Designing a minibinder against shikimate kinase

Target, shikimate kinase from a Calditrichota bacterium (possibly a single domain): MKMKRVVLIGFRGVGKSTLAKTLAARLSVPLISTDAQIEAVTGMPISQFVAANGWPKFREIEQSVIAGLPVNEPAVIDCGGGVIENPENMRHLAKHSLIVWVDCEMRLIYQRLSATGDRPLLNEADLQKDIESNYNRRLPLYRQYAQLKVDTTETAPELLAETIIRQLNISDL

Starting binder, 71 residues: QESEEEEEELERLIARIRLLMRFIRNFIQNIVDRARSGGGGPTKSDIELLILLFEMLRNVFKQLRKVRRRR

Structure prediction before any mutation:
């Protein structure tokens, strides 16, 4: 039986992609970004696709990308922040996988998202409330699906990767 | 310089064609697998997404032909 896939879920801005890169390197397995695969399929940034086609079509492509991921090949899978909104995604991702919720303190999420400019035309208070609302809505879903939670607030990616690897070895029994 | 940029553009377009074709093949295969498992044929949503995917593929071929004409 080949090693389980490691599936990273979590809100935007938690440092999930940095951890995913570190972990894939430590395990010597491919890193698969579902958002990157969606962008490769559509030929455009996700924000542009959603503006032209709407969220429902984006979620359909996202679900199809996830359904096509190899199940029995080792990999680190870095998922989009909204992946948990469709139970079909999570049913596929749970196959032969360790699902890890990557989190951090809201202050860091806010700092990172306000610096990227992904939410133009909102004042500081409205942006913070929008982020908090979406975070709080998704929080119970992350908790529901995850088998392990890690926190990037004060812990280096290398130590978090070690924690994940240790759990991966236990679950592989 | 401009020749290298055209080569890179051509390579990206070819890679995107391969990716789209693989994605469409896998999407159709999933529909077939569902049908064999008693889930019925393609849904309306399946057909709408297939149409969108084929339009994406058509647009990449248009771009590819434009790059080749410049040569």

The site was a mostly helical patch of the target comprising Q37, A40 to G43, E60, I61, Q63 to V65, A67 to N72, R91 and K95. The binder had two helices joined by a loop, and at the outset it could not be placed on the target with confidence. All structures and binding changes here are computational predictions, not observations.

1. The first mutant, L53K, put a charge in place of a leucine in binder helix 2 that had no assignable contacts. Scoring it suggested poorer binding. Its placement was also uncertain, so contacts could not explain the decline, and the starting design remained the current lead.

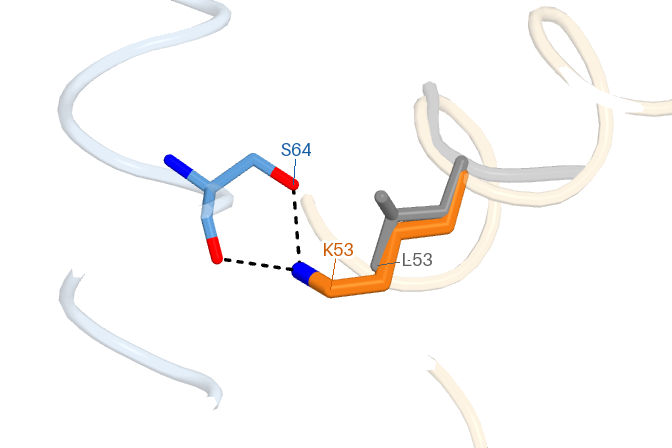
L53K near target S64, with the earlier binder superimposed on the mutant; in close-ups the old side chain is gray, the new one orange and target residues blue. In every panel, a dashed line is a polar contact in that particular model; the discussion ignores those that don't recur across predictions.

2. R16K swapped one positive residue for another in helix 1, and M56D made a hydrophobic position in helix 2 acidic. Neither original had known partners. With both introduced, the predicted verdict for binding was impairment. The pose stayed unresolved, neither mutation could be singled out, and both were dropped.

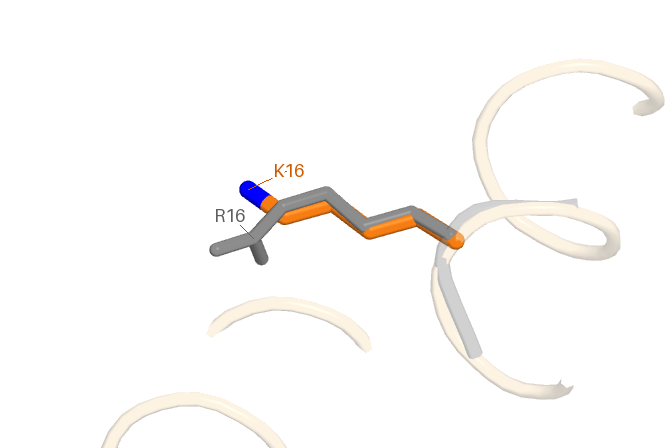
R16K, with the earlier binder superimposed on the mutant and no target residue close enough to draw.

3. I17A, F23T and F27A shrank three hydrophobic side chains in helix 1, none with established contacts. The combination tended to leave predicted binding alone and was not kept. Without a dependable pose before or after, this said little about what these positions could contribute.

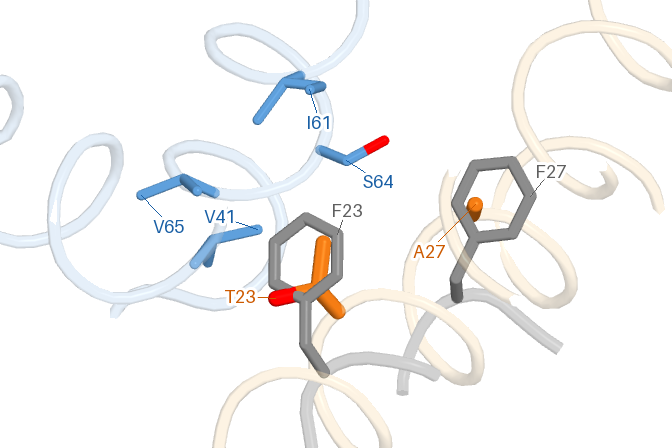
F23T and F27A with target V41, I61, S64 and V65.

4. N30F replaced a small amide in helix 1, its partners unknown, with an aromatic ring. Scoring pointed to weaker binding, and it was discarded. The ring removed a side chain able to form hydrogen bonds, but the placement was too uncertain to say whether that mattered.

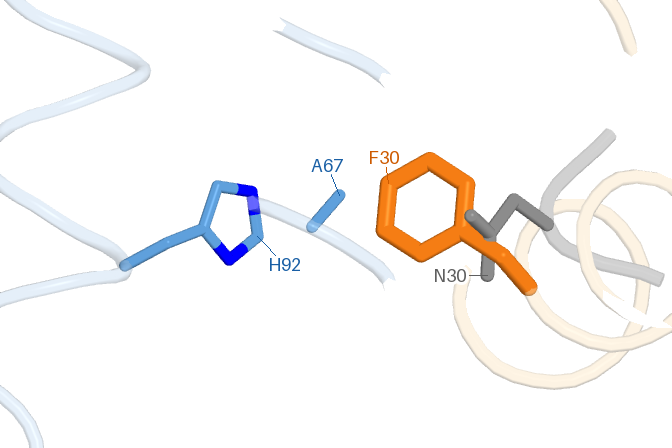
N30F with target A67 and H92.

5. L53R returned to the leucine in helix 2, still without defined contacts. When arginine was introduced, predicted binding was impaired, and leucine stayed. No reliable pose emerged, although the matching result with lysine suggested that a long, positive side chain suited this position poorly.

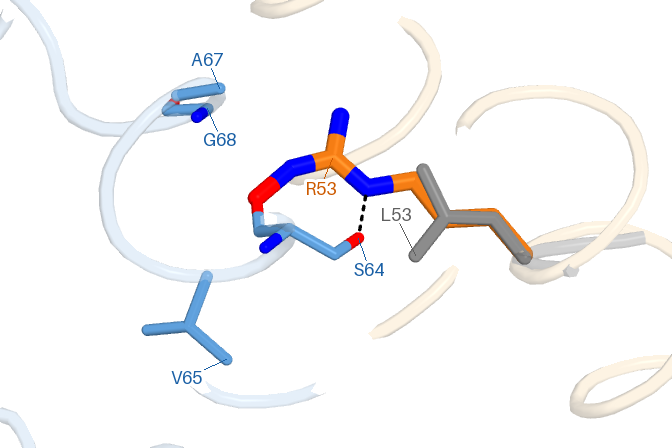
L53R with target S64, V65, A67 and G68, the earlier binder superimposed on the mutant.

6. M56F exchanged a flexible methionine in helix 2, likewise without assigned partners, for a rigid ring. It made little difference to predicted binding and was not adopted. Both residues are hydrophobic, but the complex remained too ill-defined for a structural explanation.

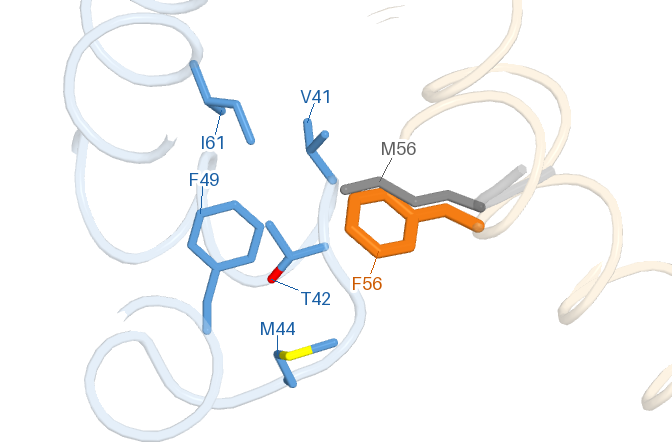
M56F with target V41, T42, M44, F49 and I61.

7. R34E reversed a charge in helix 1, and S45D added an acid to helix 2. Neither original could be assigned contacts. Scoring the pair suggested far better binding, and this mutant became the current lead. The binder now had a credible pose, in which E34 formed salt bridges with target R91 and K95, while D45 made no lasting contact. Replacing a positive residue with an acid beside two positive target residues probably helped, though neither mutation was tested alone.

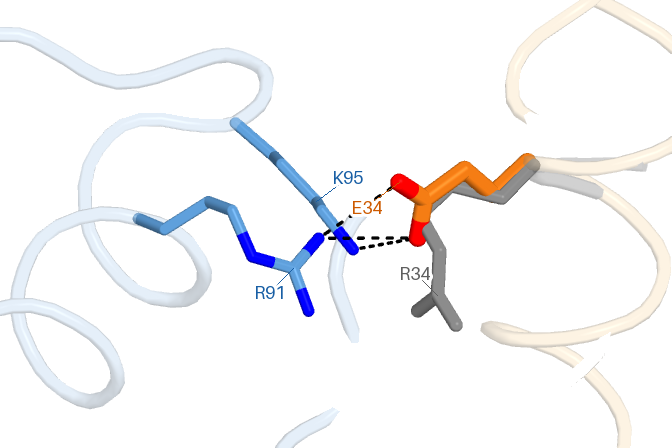
R34E with target R91 and K95, the earlier binder superimposed on the mutant.

8. L20E, N26Q and L53F were tried together. In helix 1, L20 lay against target V41, and N26 rested on G68 and hydrogen-bonded to its backbone; in helix 2, L53 sat against S64. With all three introduced, predicted binding was severely impaired, and they were rejected. The defined pose disappeared. A charge next to valine, a longer amide at a backbone hydrogen bond and a bulky ring next to serine were all plausible causes.

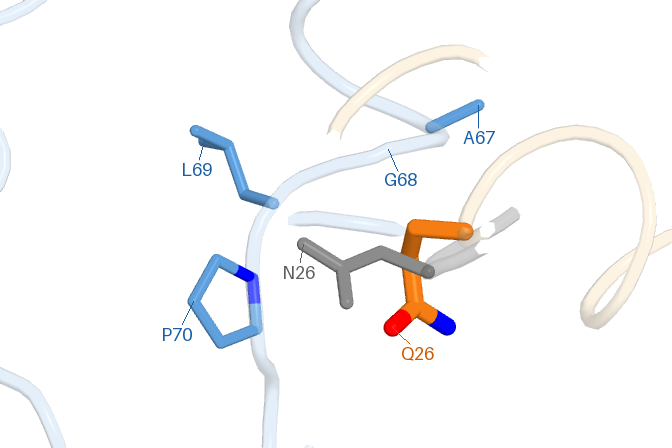
N26Q with target A67, G68, L69 and P70.

9. F23I, F27L and M56L changed three hydrophobic contacts. Binder F23 covered target Q37, V41, V65 and G68, F27 lay on A67, and M56 met V41, T42 and I61. The set greatly worsened predicted binding and was dropped. The binder could no longer be placed reliably. All three replacements were hydrophobic, so shape or reach may have mattered, but the individual effects could not be separated.

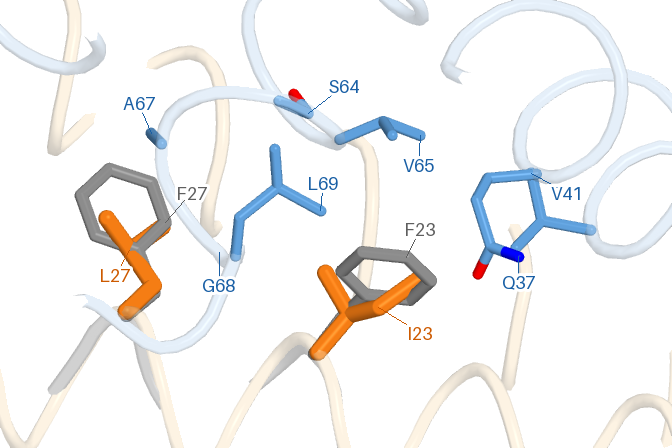
F23I and F27L with target Q37, V41, S64, V65 and A67 to L69, the mutant superimposed on the earlier pose.

10. D45K reversed the charge of a helix 2 residue that had no persistent partner. Scoring suggested better binding, making this the current lead. K45 only brushed target Q63. Binder L49 gained a backbone hydrogen bond with target S64, while binder D46 came close to the like-charged target E88. Lysine may have suited the acidic surroundings, including target E60, better than aspartate, although the contacts did not settle this.

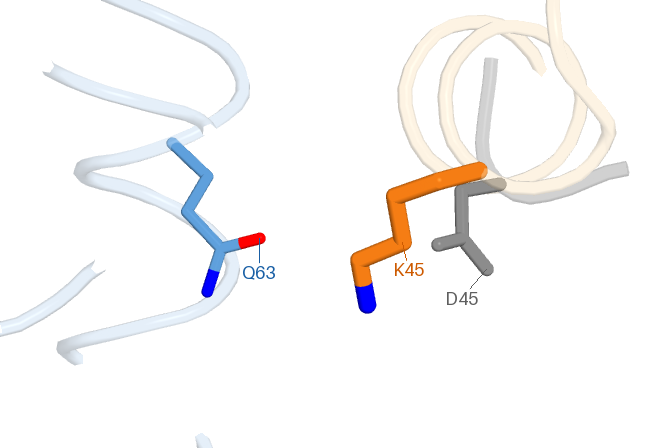
D45K with target Q63.

11. The next mutant combined E8R, F23I and L52N. E8, early in helix 1, had no steady partner, F23 covered target Q37, V41, V65 and G68, and L52 in helix 2 lay against E60 and I61. With these introduced, the predicted verdict was improvement, and all three entered the current lead. R8 stayed off the target, I23 only grazed the ring's former partners and S64, and N52 just reached E60. The approach of binder D46 to target E88 and the L49 hydrogen bond both vanished, and binder K45 now formed a salt bridge with target E60. These better charge pairings may have outweighed the lighter packing, but no single mutation could be credited.

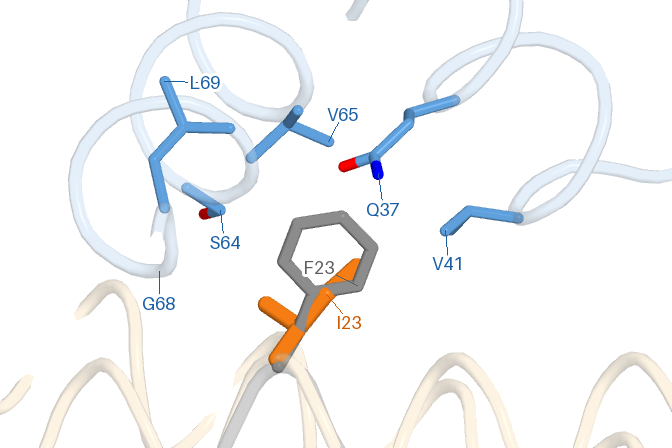
F23I with target Q37, V41, S64, V65, G68 and L69.

12. E48Q and L49N altered neighbors in helix 2. E48 made no regular contact, whereas L49 rested on target E60 and Q63. The pair tended to worsen predicted binding and was not kept. Q48 remained free, and N49 hydrogen-bonded to Q63 and S64. Binder N30 gained contact with target V71, but K45 left its salt bridge with E60 to lie against target E88, which D46 again approached. The new hydrogen bonds apparently did not repay the poorer charge pairing.

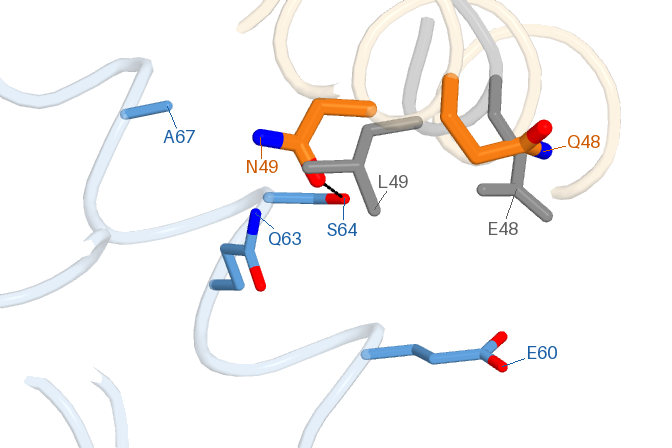
L49N and E48Q with target E60, Q63, S64 and A67.

13. E11I and F27L were both in helix 1, where E11 had no stable partner and F27 lay on target A67. Scoring them indicated poorer binding, so the current lead stood. I11 found no partner, and L27 still met A67. Binder R16 gained packing against target T42 and binder D33 a hydrogen bond to N72, but K45 and L49 both lost hold of E60. That loss on the other helix may have been the greater influence.

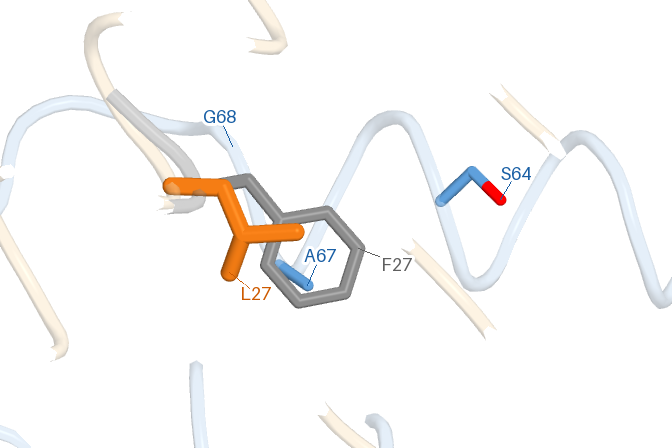
F27L with target S64, A67 and G68.

14. L20I changed the branching of the helix 1 side chain that touched target V41. With isoleucine introduced, the predicted verdict was essentially no change, and leucine was retained. I20 made the same contact, suggesting that either of these similarly sized hydrophobic residues could serve.

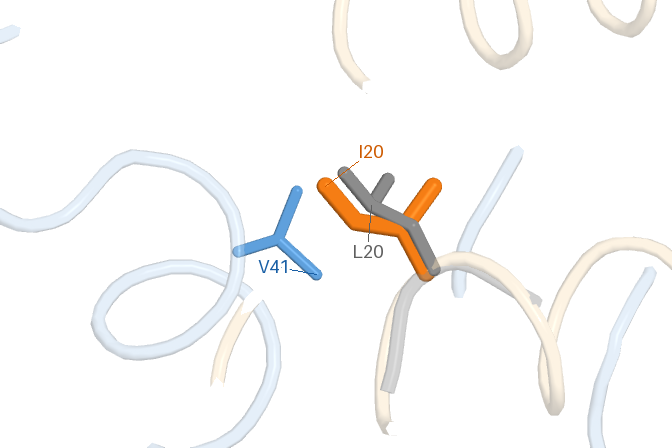
L20I with target V41.

15. A35V enlarged a helix 1 residue that had no consistent contact with the target. It tended to leave predicted binding alone and was not carried forward. Valine found no partner either, which probably explained the indifference.

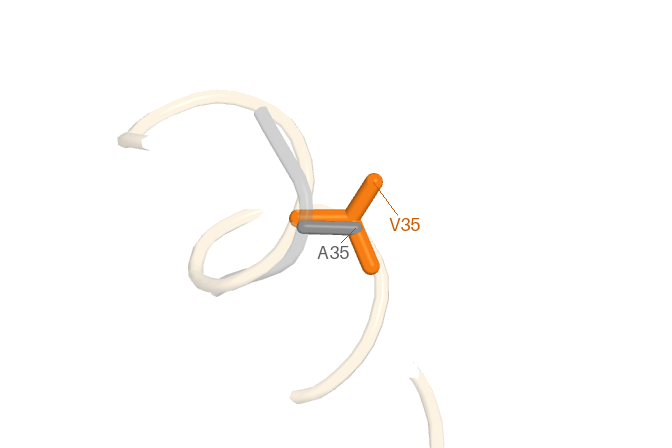
A35V, with no target residue close enough to draw.

16. F27L was next tested alone, removing the ring that lay on target A67. Scoring suggested weaker binding, and phenylalanine stayed. L27 kept the A67 contact, but binder L49 shifted from target E60 to S64, and the K45 salt bridge broke. The ring may therefore have helped seat both helices in this pose, a role that would not have shown when F27A was tried on the unplaced starting design. F27L alone could account for the decline in mutant 13.

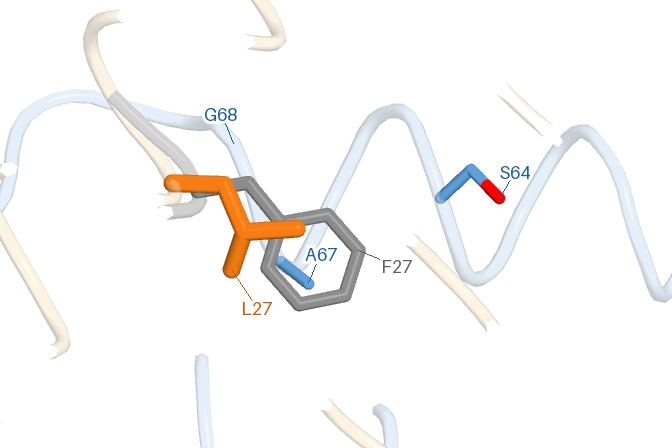
F27L as a single mutation, with target S64, A67 and G68.

17. L20T, F27L and R71A were combined. L20 touched target V41, F27 touched A67, and the binder's terminal R71 had no fixed partner. With the three introduced, predicted binding was heavily impaired, and none was kept. T20 scarcely reached V41, while L27 stayed on A67. Binder I23 settled against target V65 and L49 against S64, and both K45 and L49 again let go of E60. The drop exceeded that of F27L alone, plausibly because the smaller, more polar threonine covered V41 poorly, though R71A could not be excluded.

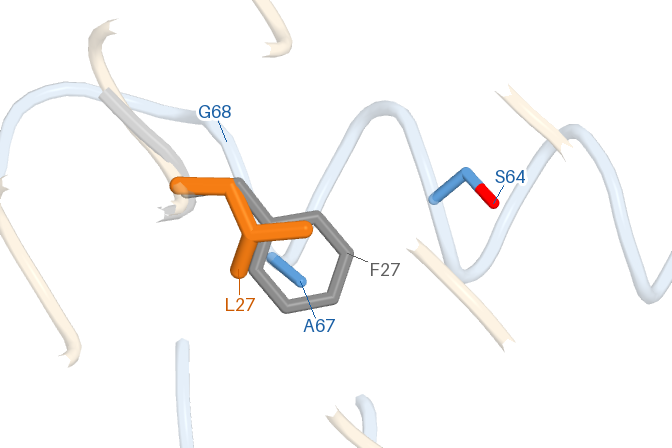
F27L in the triple mutant, with target S64, A67 and G68.

18. G39E in the connecting loop was joined by L49N and R58E in helix 2. Of the originals, only L49 steadily touched the target, at E60 and Q63. The combination tended to worsen predicted binding and was dropped. E39 formed a salt bridge with target K95, N49 lay against Q63 and S64 and hydrogen-bonded to S64, and E58 stayed free. Binder D46 paired with target R91 but also neared E88, and the K45 salt bridge with E60 was lost. Both mutants containing L49N lost that bridge, which suggested a role for the leucine, although it was never changed alone.

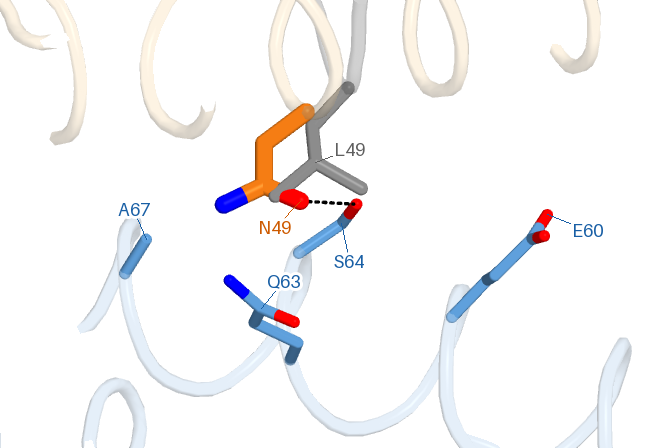
L49N with target E60, Q63, S64 and A67.

The best design overall was mutant 11, carrying E8R, F23I, R34E, S45K and L52N. It had a confidently modelled interface and was predicted to bind far better than the start.

Final binder: QESEEEERELERLIARIRLLMRIIRNFIQNIVDEARSGGGGPTKKDIELLINLFEMLRNVFKQLRKVRRRR

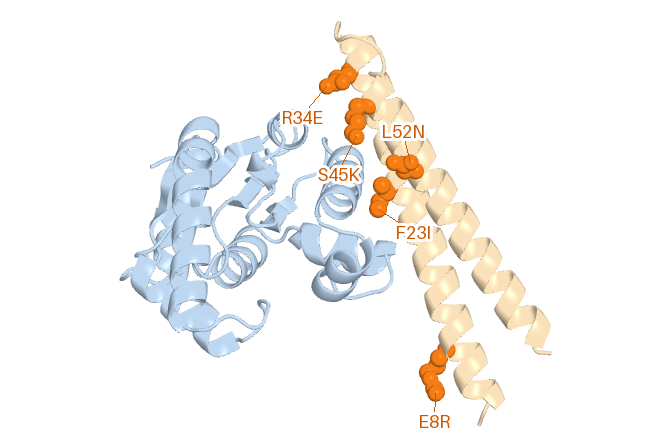
The final complex, with the target in pale blue, the binder in pale orange and side chains that differ from the start as orange spheres.

The predictions favored a hydrophobic center with complementary charges at its edge: an acid at binder position 34 facing target R91 and K95, and a lysine at 45 facing E60. In the center, binder L19, L20 and M56 covered target V41, with L19 also reaching A40 and M56 reaching I61. Position 20 accepted leucine or isoleucine. Phenylalanine was preferred to leucine at 27, over target A67, while binder L49 lay on E60 and Q63, and L53 on S64. Polar binder side chains engaged the target's backbone, R16 at V41 and T42, N26 at G68, and N30 at A67 and L69.

The predictions disfavored leucine at 27 and, before any pose was established, a positive charge at 53 or a ring at 30. Polar replacements at 20 and 49 also fared poorly, though only in combinations. Extra hydrogen bonds or salt bridges did not improve predicted binding in any mutant that gave up the pairing of binder K45 with target E60.